# Nanobody design against a polymerase nucleotidyl transferase domain

The site on this polymerase nucleotidyl transferase domain-containing protein, from unclassified Planctomycetota, posed a mixed chemical problem. A binder had to accommodate an exposed strand, hydrophobic helix surfaces and acidic side chains, all close together.

Target sequence: MPVRSTGSADMQMSAEEHDALSRVAQALRDRFGAKEVILYGSAARGQLDEESDIDLLVVLPRMDWEIQKQIIGVCFEAQLVCGRVFSATCFTTQEMASSPLRSSPLVLAARREGQDL

Starting nanobody: QVQLVESGGSLVQPGGSLRLSCAASGRTDSTNLYGWFRQAPGKEREFVAAINLMIDRTNYADSAKGRFTLSRDNTKNTVYLQMNSLKPDDTAVYYCAATSHVSTKLYEDLVKYWGQGTQVTVSS

Here is the predicted structure of the unmutated complex.
Amino acid sequence: MPVRSTGSADMQMSAEEHDALSRVAQALRDRFGAKEVILYGSAARGQLDEESDIDLLVVLPRMDWEIQKQIIGVCFEAQLVCGRVFSATCFTTQEMASSPLRSSPLVLAARREGQDL
Amino acid sequence: QVQLVESGGSLVQPGGSLRLSCAASGRTDSTNLYGWFRQAPGKEREFVAAINLMIDRTNYADSAKGRFTLSRDNTKNTVYLQMNSLKPDDTAVYYCAATSHVSTKLYEDLVKYWGQGTQVTVSS
């Protein structure tokens, strides 16, 4: 009986999901100038299950409708490749410098538990 | 600059069904993420379901999966929450919510527009 036991692997992203995540993070940095890309939520805690999303918090220098549409497209392409939903929540560098949103429960949790990518 | 009006809340028996509507008006062209939260008496408001209108993608809280379906009417600026197999635990005021913030998920602290709420009561 082969032992395939790697307990941490049961709670971790697959190789395909890791590759897709790396490509998403790289695209956010290269195409949109993202200054921060933070993985948070169940994936960051090592508690990913079949229905969990890969949650990203993204900080980038500017946001408009075309950028919004393209980022949604990047997440969708990653889902097509690996089958996992990618969820991105984006903030501008100005919002992180001067907006009360930088202290929101969402942002604080992502910074506390998240992994910089 | 966006107003949300919920309707469809009612009293139903366990196992019953109900469809909630959220009609959006005003400057809706910049608001792509709509959803529902609910608040039971004495409890914190919790996420139920959301739809991203740009990519027609829905997501659901665990408590709603398999029982609730979110959809939209492209011509009426209206989103719907079809609730099936209702349980007493579903009793709550249901609030329509929306944001113009860029996110694939609807987080409560990013909600910009709230409706007034519609009461759903599931009682035997």

No experimental measurements were used, so all structures and binding effects are computational predictions. Numbering is sequential along each chain, not by an antibody scheme. Each mutant was made from, and compared with, the best design so far, called the working design.

## 1. K105T + Y107V

The predicted effect of K105T + Y107V was unfavorable for binding. In the binder's CDR3, K105 had formed salt bridges with target D53 and D55, while Y107 hydrogen-bonded to target Y40 and rested against L106. The mutant could not be placed reliably. Its shorter, neutral side chains probably could not replace those interactions.

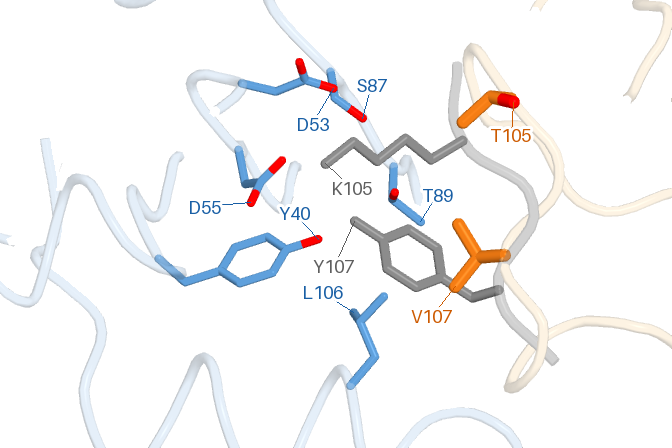
K105T + Y107V near target Y40, D53, D55 and L106, with old side chains gray, new ones orange and target residues blue. In every panel, a dashed line is a polar contact in that particular model; the text counts only contacts that most of the models share.

## 2. L110F

With L110F, the binder was predicted to bind less avidly. CDR3 residue L110 had nestled against target F91 and L106. Phenylalanine is also hydrophobic, but its larger, rigid ring may have fitted poorly, and no dependable complex emerged.

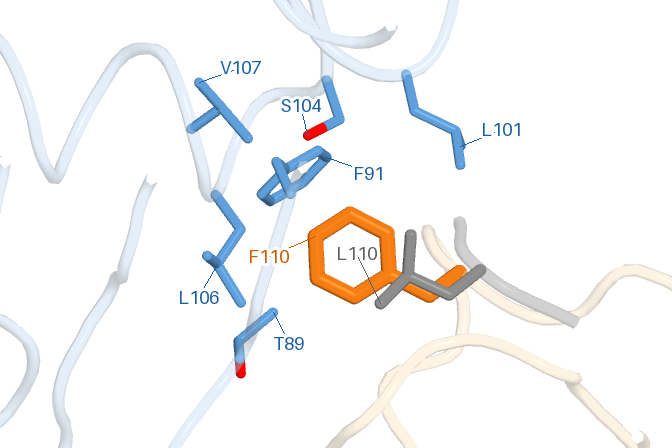
L110F beside target F91, L101 and L106.

## 3. R57L

R57L gave a worse binder in the prediction. The CDR2 arginine had only grazed target Q79 and V85, and the mutant's position on the target was uncertain. Such faint contacts did not explain the loss.

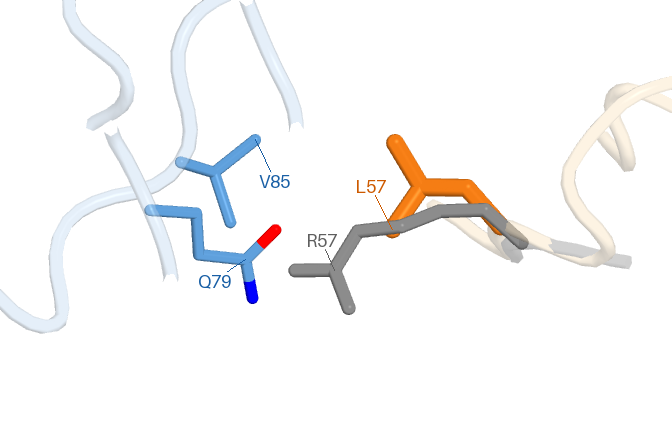
R57L laid onto the earlier design's pose, near target Q79 and V85.

## 4. S30T + R57Y + H101Y

S30T + R57Y + H101Y amounted to a predicted downgrade. S30 in CDR1 had lain against target W65, and R57 had made only glancing contact. H101 in CDR3 had hydrogen-bonded to the target's C90 backbone and packed against F91. With no convincing pose, the loss could not be traced to one change.

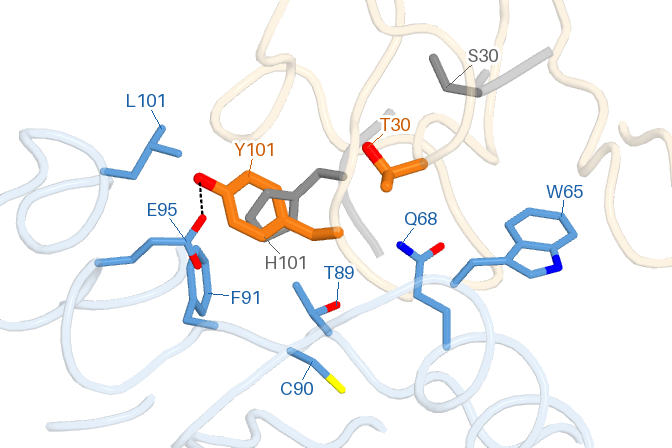
H101Y and S30T with target W65, C90 and F91.

## 5. Y107E

The computed effect of Y107E was unfavorable, and the binding mode became uncertain. Tyrosine had offered both a hydrogen bond to target Y40 and a ring against L106. Glutamate removed the ring and brought negative charge near target D55, either of which could have hurt.

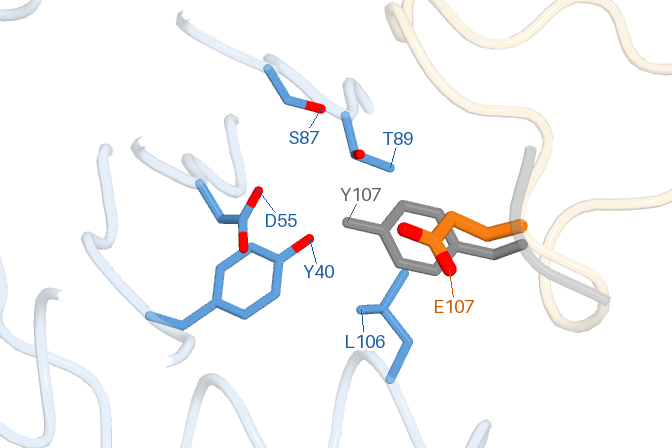
Y107E among target Y40, D55 and L106.

## 6. N52Q + M54I

With N52Q + M54I, the binder was expected to bind more avidly. In CDR2, N52 had lacked a steady contact, whereas Q52 just reached target I72. M54 had packed against target K69 and I72, and I54 lay against Q68 and I72. Binder I55 also gained packing on target F76, and R57 a hydrogen bond to Q79. The loop may have settled better against the helix, though neither change was tested alone. Both entered the working design.

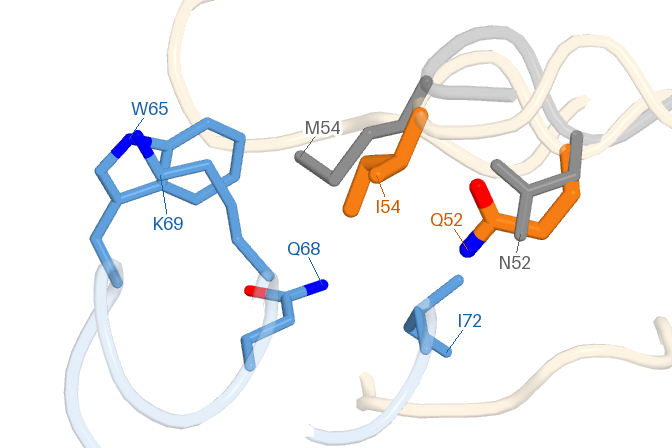
M54I and N52Q beside target Q68, K69 and I72.

## 7. D109E

D109E made a better predicted binder and was kept. CDR3 residue D109 had touched target S104 and P105 and hydrogen-bonded to the L106 backbone. Glutamate retained that bond, added one to S104, and packed against L106 in place of P105. With the charge unchanged, its extra reach was the likely benefit.

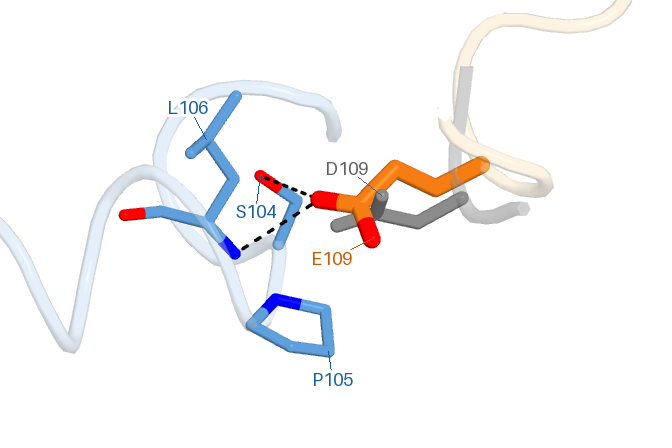
D109E with target S104, P105 and L106.

## 8. I54V + Y107K

I54V + Y107K was a large downgrade in predicted binding. The smaller V54 kept target K69 and I72 but lost Q68. K107 traded the tyrosine's contacts for a salt bridge with target D55 and a hydrogen bond to S87. Binder S103 lost its hold on target T89, and R57 its bond to Q79. The new salt bridge and some contacts gained elsewhere evidently did not compensate.

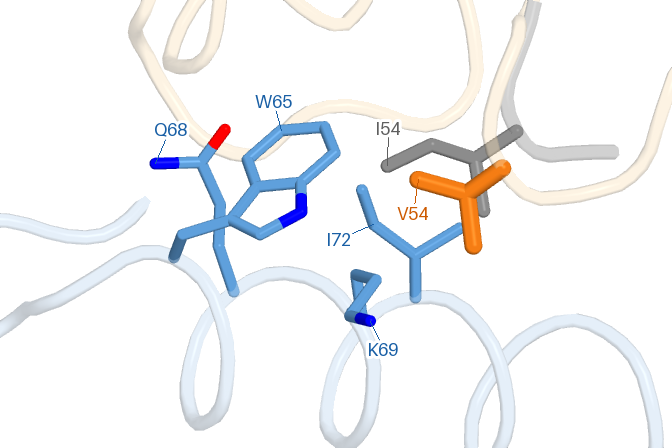
I54V beside target Q68, K69 and I72.

## 9. T104W

The modelled effect of T104W was favorable for binding. In CDR3, threonine had lain along the target strand, touching S87 and hydrogen-bonding to the A88 backbone. Tryptophan packed against both residues and extended to I72 and C75 on the helix. Binder H101 switched its hydrogen bond from target C90 to E95. Covering more hydrophobic surface probably outweighed the lost bonds at A88 and, from binder R57, at Q79. W104 was carried forward.

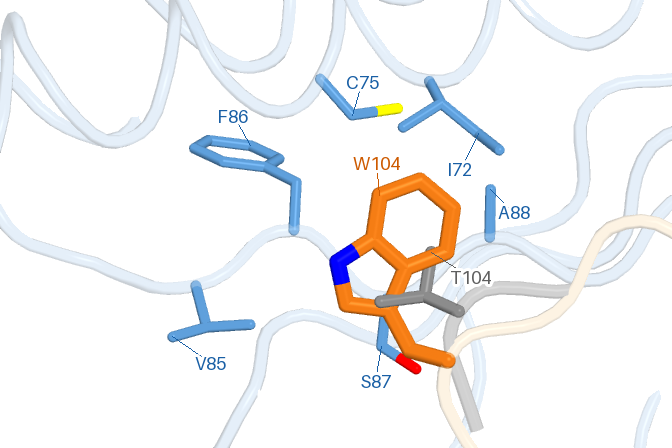
T104W among target I72, C75, S87 and A88.

## 10. D29F

With D29F, the binder was predicted to bind much as before. The CDR1 aspartate had skimmed target W65, while phenylalanine packed against it and made a backbone hydrogen bond. These contacts brought no clear gain, so the working design stood.

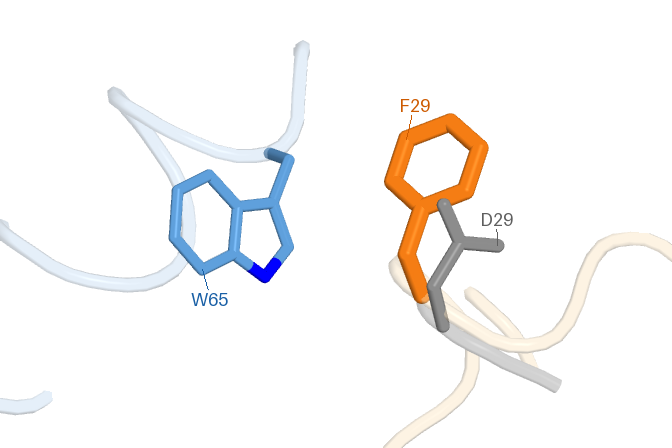
D29F next to target W65.

## 11. W104T + K105Y

W104T + K105Y gave a far worse predicted binder. T104 hydrogen-bonded to target S87 and A88 but gave up the helix contacts at I72 and C75. Y105 lost the salt bridge to target D55 and scarcely met S87. Undoing T104W likely explained part of the drop, and removing the positive charge may have deepened it.

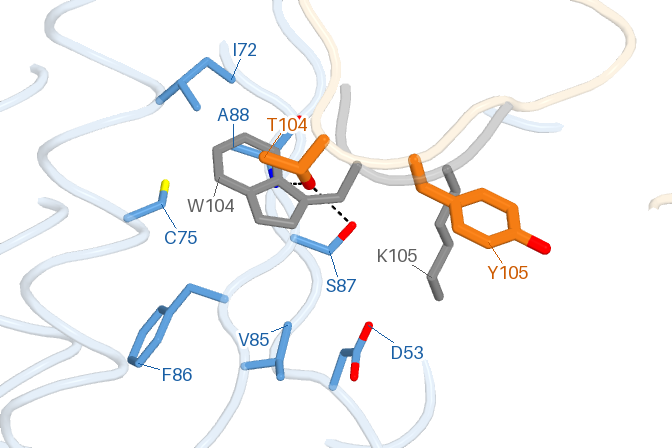
W104T + K105Y with target D53, I72, C75, S87 and A88.

## 12. S30T + R57L

S30T + R57L was roughly neutral for predicted binding and was not kept. T30 brushed target W65 and Q68 as serine had, and L57 touched V85 more lightly than arginine. R57L alone had hurt the starting design, so its cost seemed to depend on the surrounding sequence.

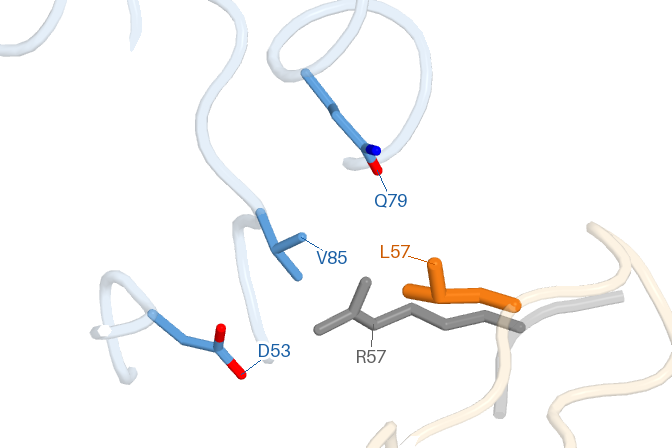
R57L near target D53, Q79 and V85.

## 13. Q52L + R57G + L110F

The predicted effect of Q52L + R57G + L110F was strongly unfavorable, and no trustworthy pose was found. Q52 had grazed target I72, R57 had rested on V85, and L110 had packed against F91 and L101. L110F was a suspect, having hurt on its own, but glycine may also have loosened CDR2.

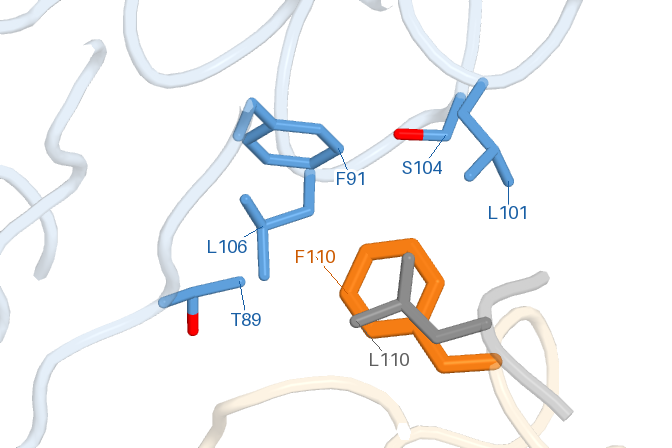
L110F among target F91, L101 and L106.

## 14. D29I + S103Q

With D29I + S103Q, the binder was expected to bind far less avidly. I29 stayed as marginal to target W65 as aspartate had been. In CDR3, Q103 still touched target T89 but lost the serine's hydrogen bond, and binder H101 no longer packed against E95. Glutamine may have been too long for this spot along the strand, although it was not tested alone.

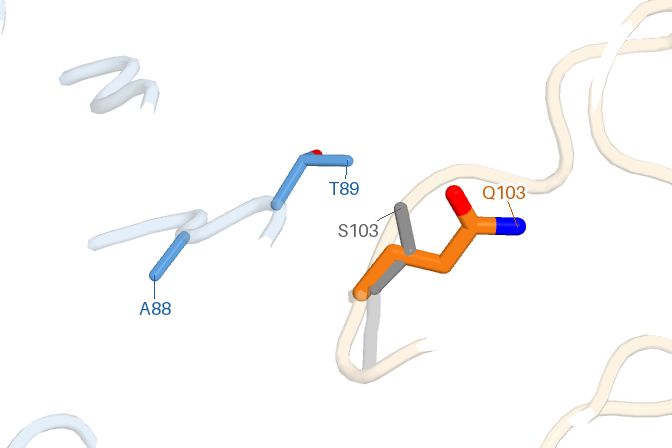
S103Q beside target A88 and T89.

## 15. D29F + T31I + V102F

D29F + T31I + V102F produced a better predicted binder and became the working design. In CDR1, F29 lost the aspartate's faint touch on target W65, and position 31 made no steady contact before or after. In CDR3, F102 kept valine's packing on target M63, Q68, I72 and C90 and its backbone bond to C90, while adding I71. Binder W104 also reached I71, and H101 returned from E95 to the C90 backbone. Fuller hydrophobic packing was a plausible cause, especially as D29F alone had been neutral, but V102F was never separated from T31I.

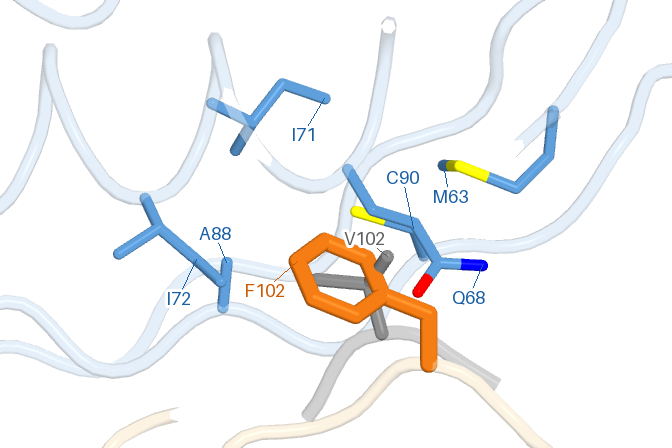
V102F among target M63, Q68, I71, I72 and C90.

## 16. H101Y + S103E + Y107M

H101Y + S103E + Y107M was a steep predicted downgrade, leaving the complex poorly defined. The original CDR3 residues had hydrogen-bonded to target C90, T89 and Y40, respectively. Replacing them together probably disrupted the loop's polar fit.

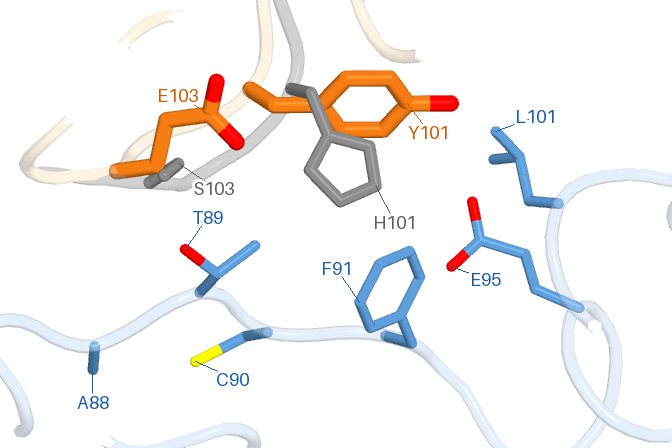
H101Y and S103E laid onto the earlier design's pose, near target T89, C90 and F91.

## 17. R57K

The computed effect of R57K was unfavorable for binding. In this working design, R57 had formed a salt bridge with target D53, whereas lysine made no lasting contact. The charge was conserved, so arginine's longer reach and broader hydrogen-bonding group may have mattered here.

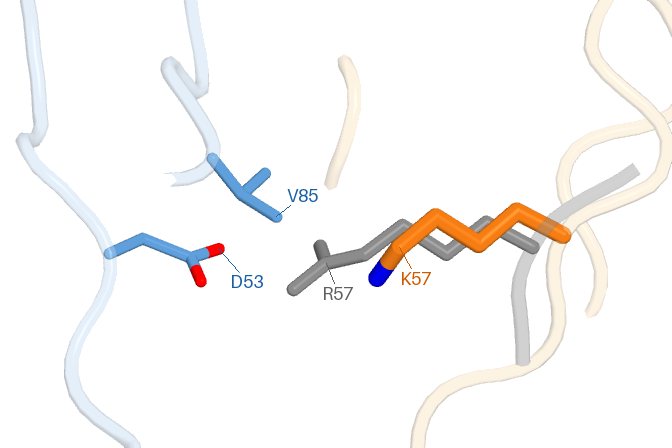
R57K near target D53 and V85.

## Final design

Mutant 15 was the best overall, carrying D29F + T31I + N52Q + M54I + V102F + T104W + D109E. Its interface was modelled with confidence, and its predicted binding was far better than the start's.

Final sequence: QVQLVESGGSLVQPGGSLRLSCAASGRTFSINLYGWFRQAPGKEREFVAAIQLIIDRTNYADSAKGRFTLSRDNTKNTVYLQMNSLKPDDTAVYYCAATSHFSWKLYEELVKYWGQGTQVTVSS

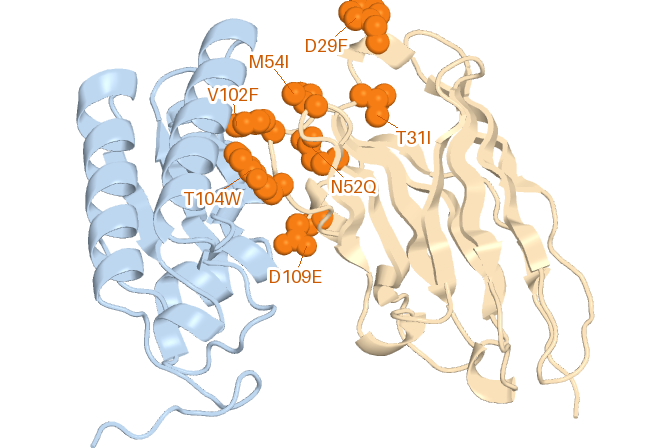
The final complex, with the target pale blue, the binder pale orange and side chains that differ from the start as orange spheres.

## What the target wants

The predictions favored a CDR3 running along the target's S87–F91 strand, with backbone hydrogen bonds to A88 and C90. Large aromatics at binder positions 102 and 104 covered the hydrophobic surface around target I71 and I72, with W104 the better-supported choice. Binder I54 and I55 added packing against the same helix.

Around this core, the predictions favored keeping binder H101 at target C90, the small hydroxyl of S103 at T89, Y107 at Y40 and L110 against F91. The longer acid E109 suited target S104 and L106. Binder K105 and R57 supplied positive charge for the D53/D55 patch, and framework K65 paired with target E51.

Changes to avoid were phenylalanine at binder position 110, glutamate at 107 and lysine at 57. Every mutant that replaced H101, S103, K105 or Y107 also had weaker predicted binding, though most combined several changes. Extra contact between CDR1 and target W65 offered no clear benefit.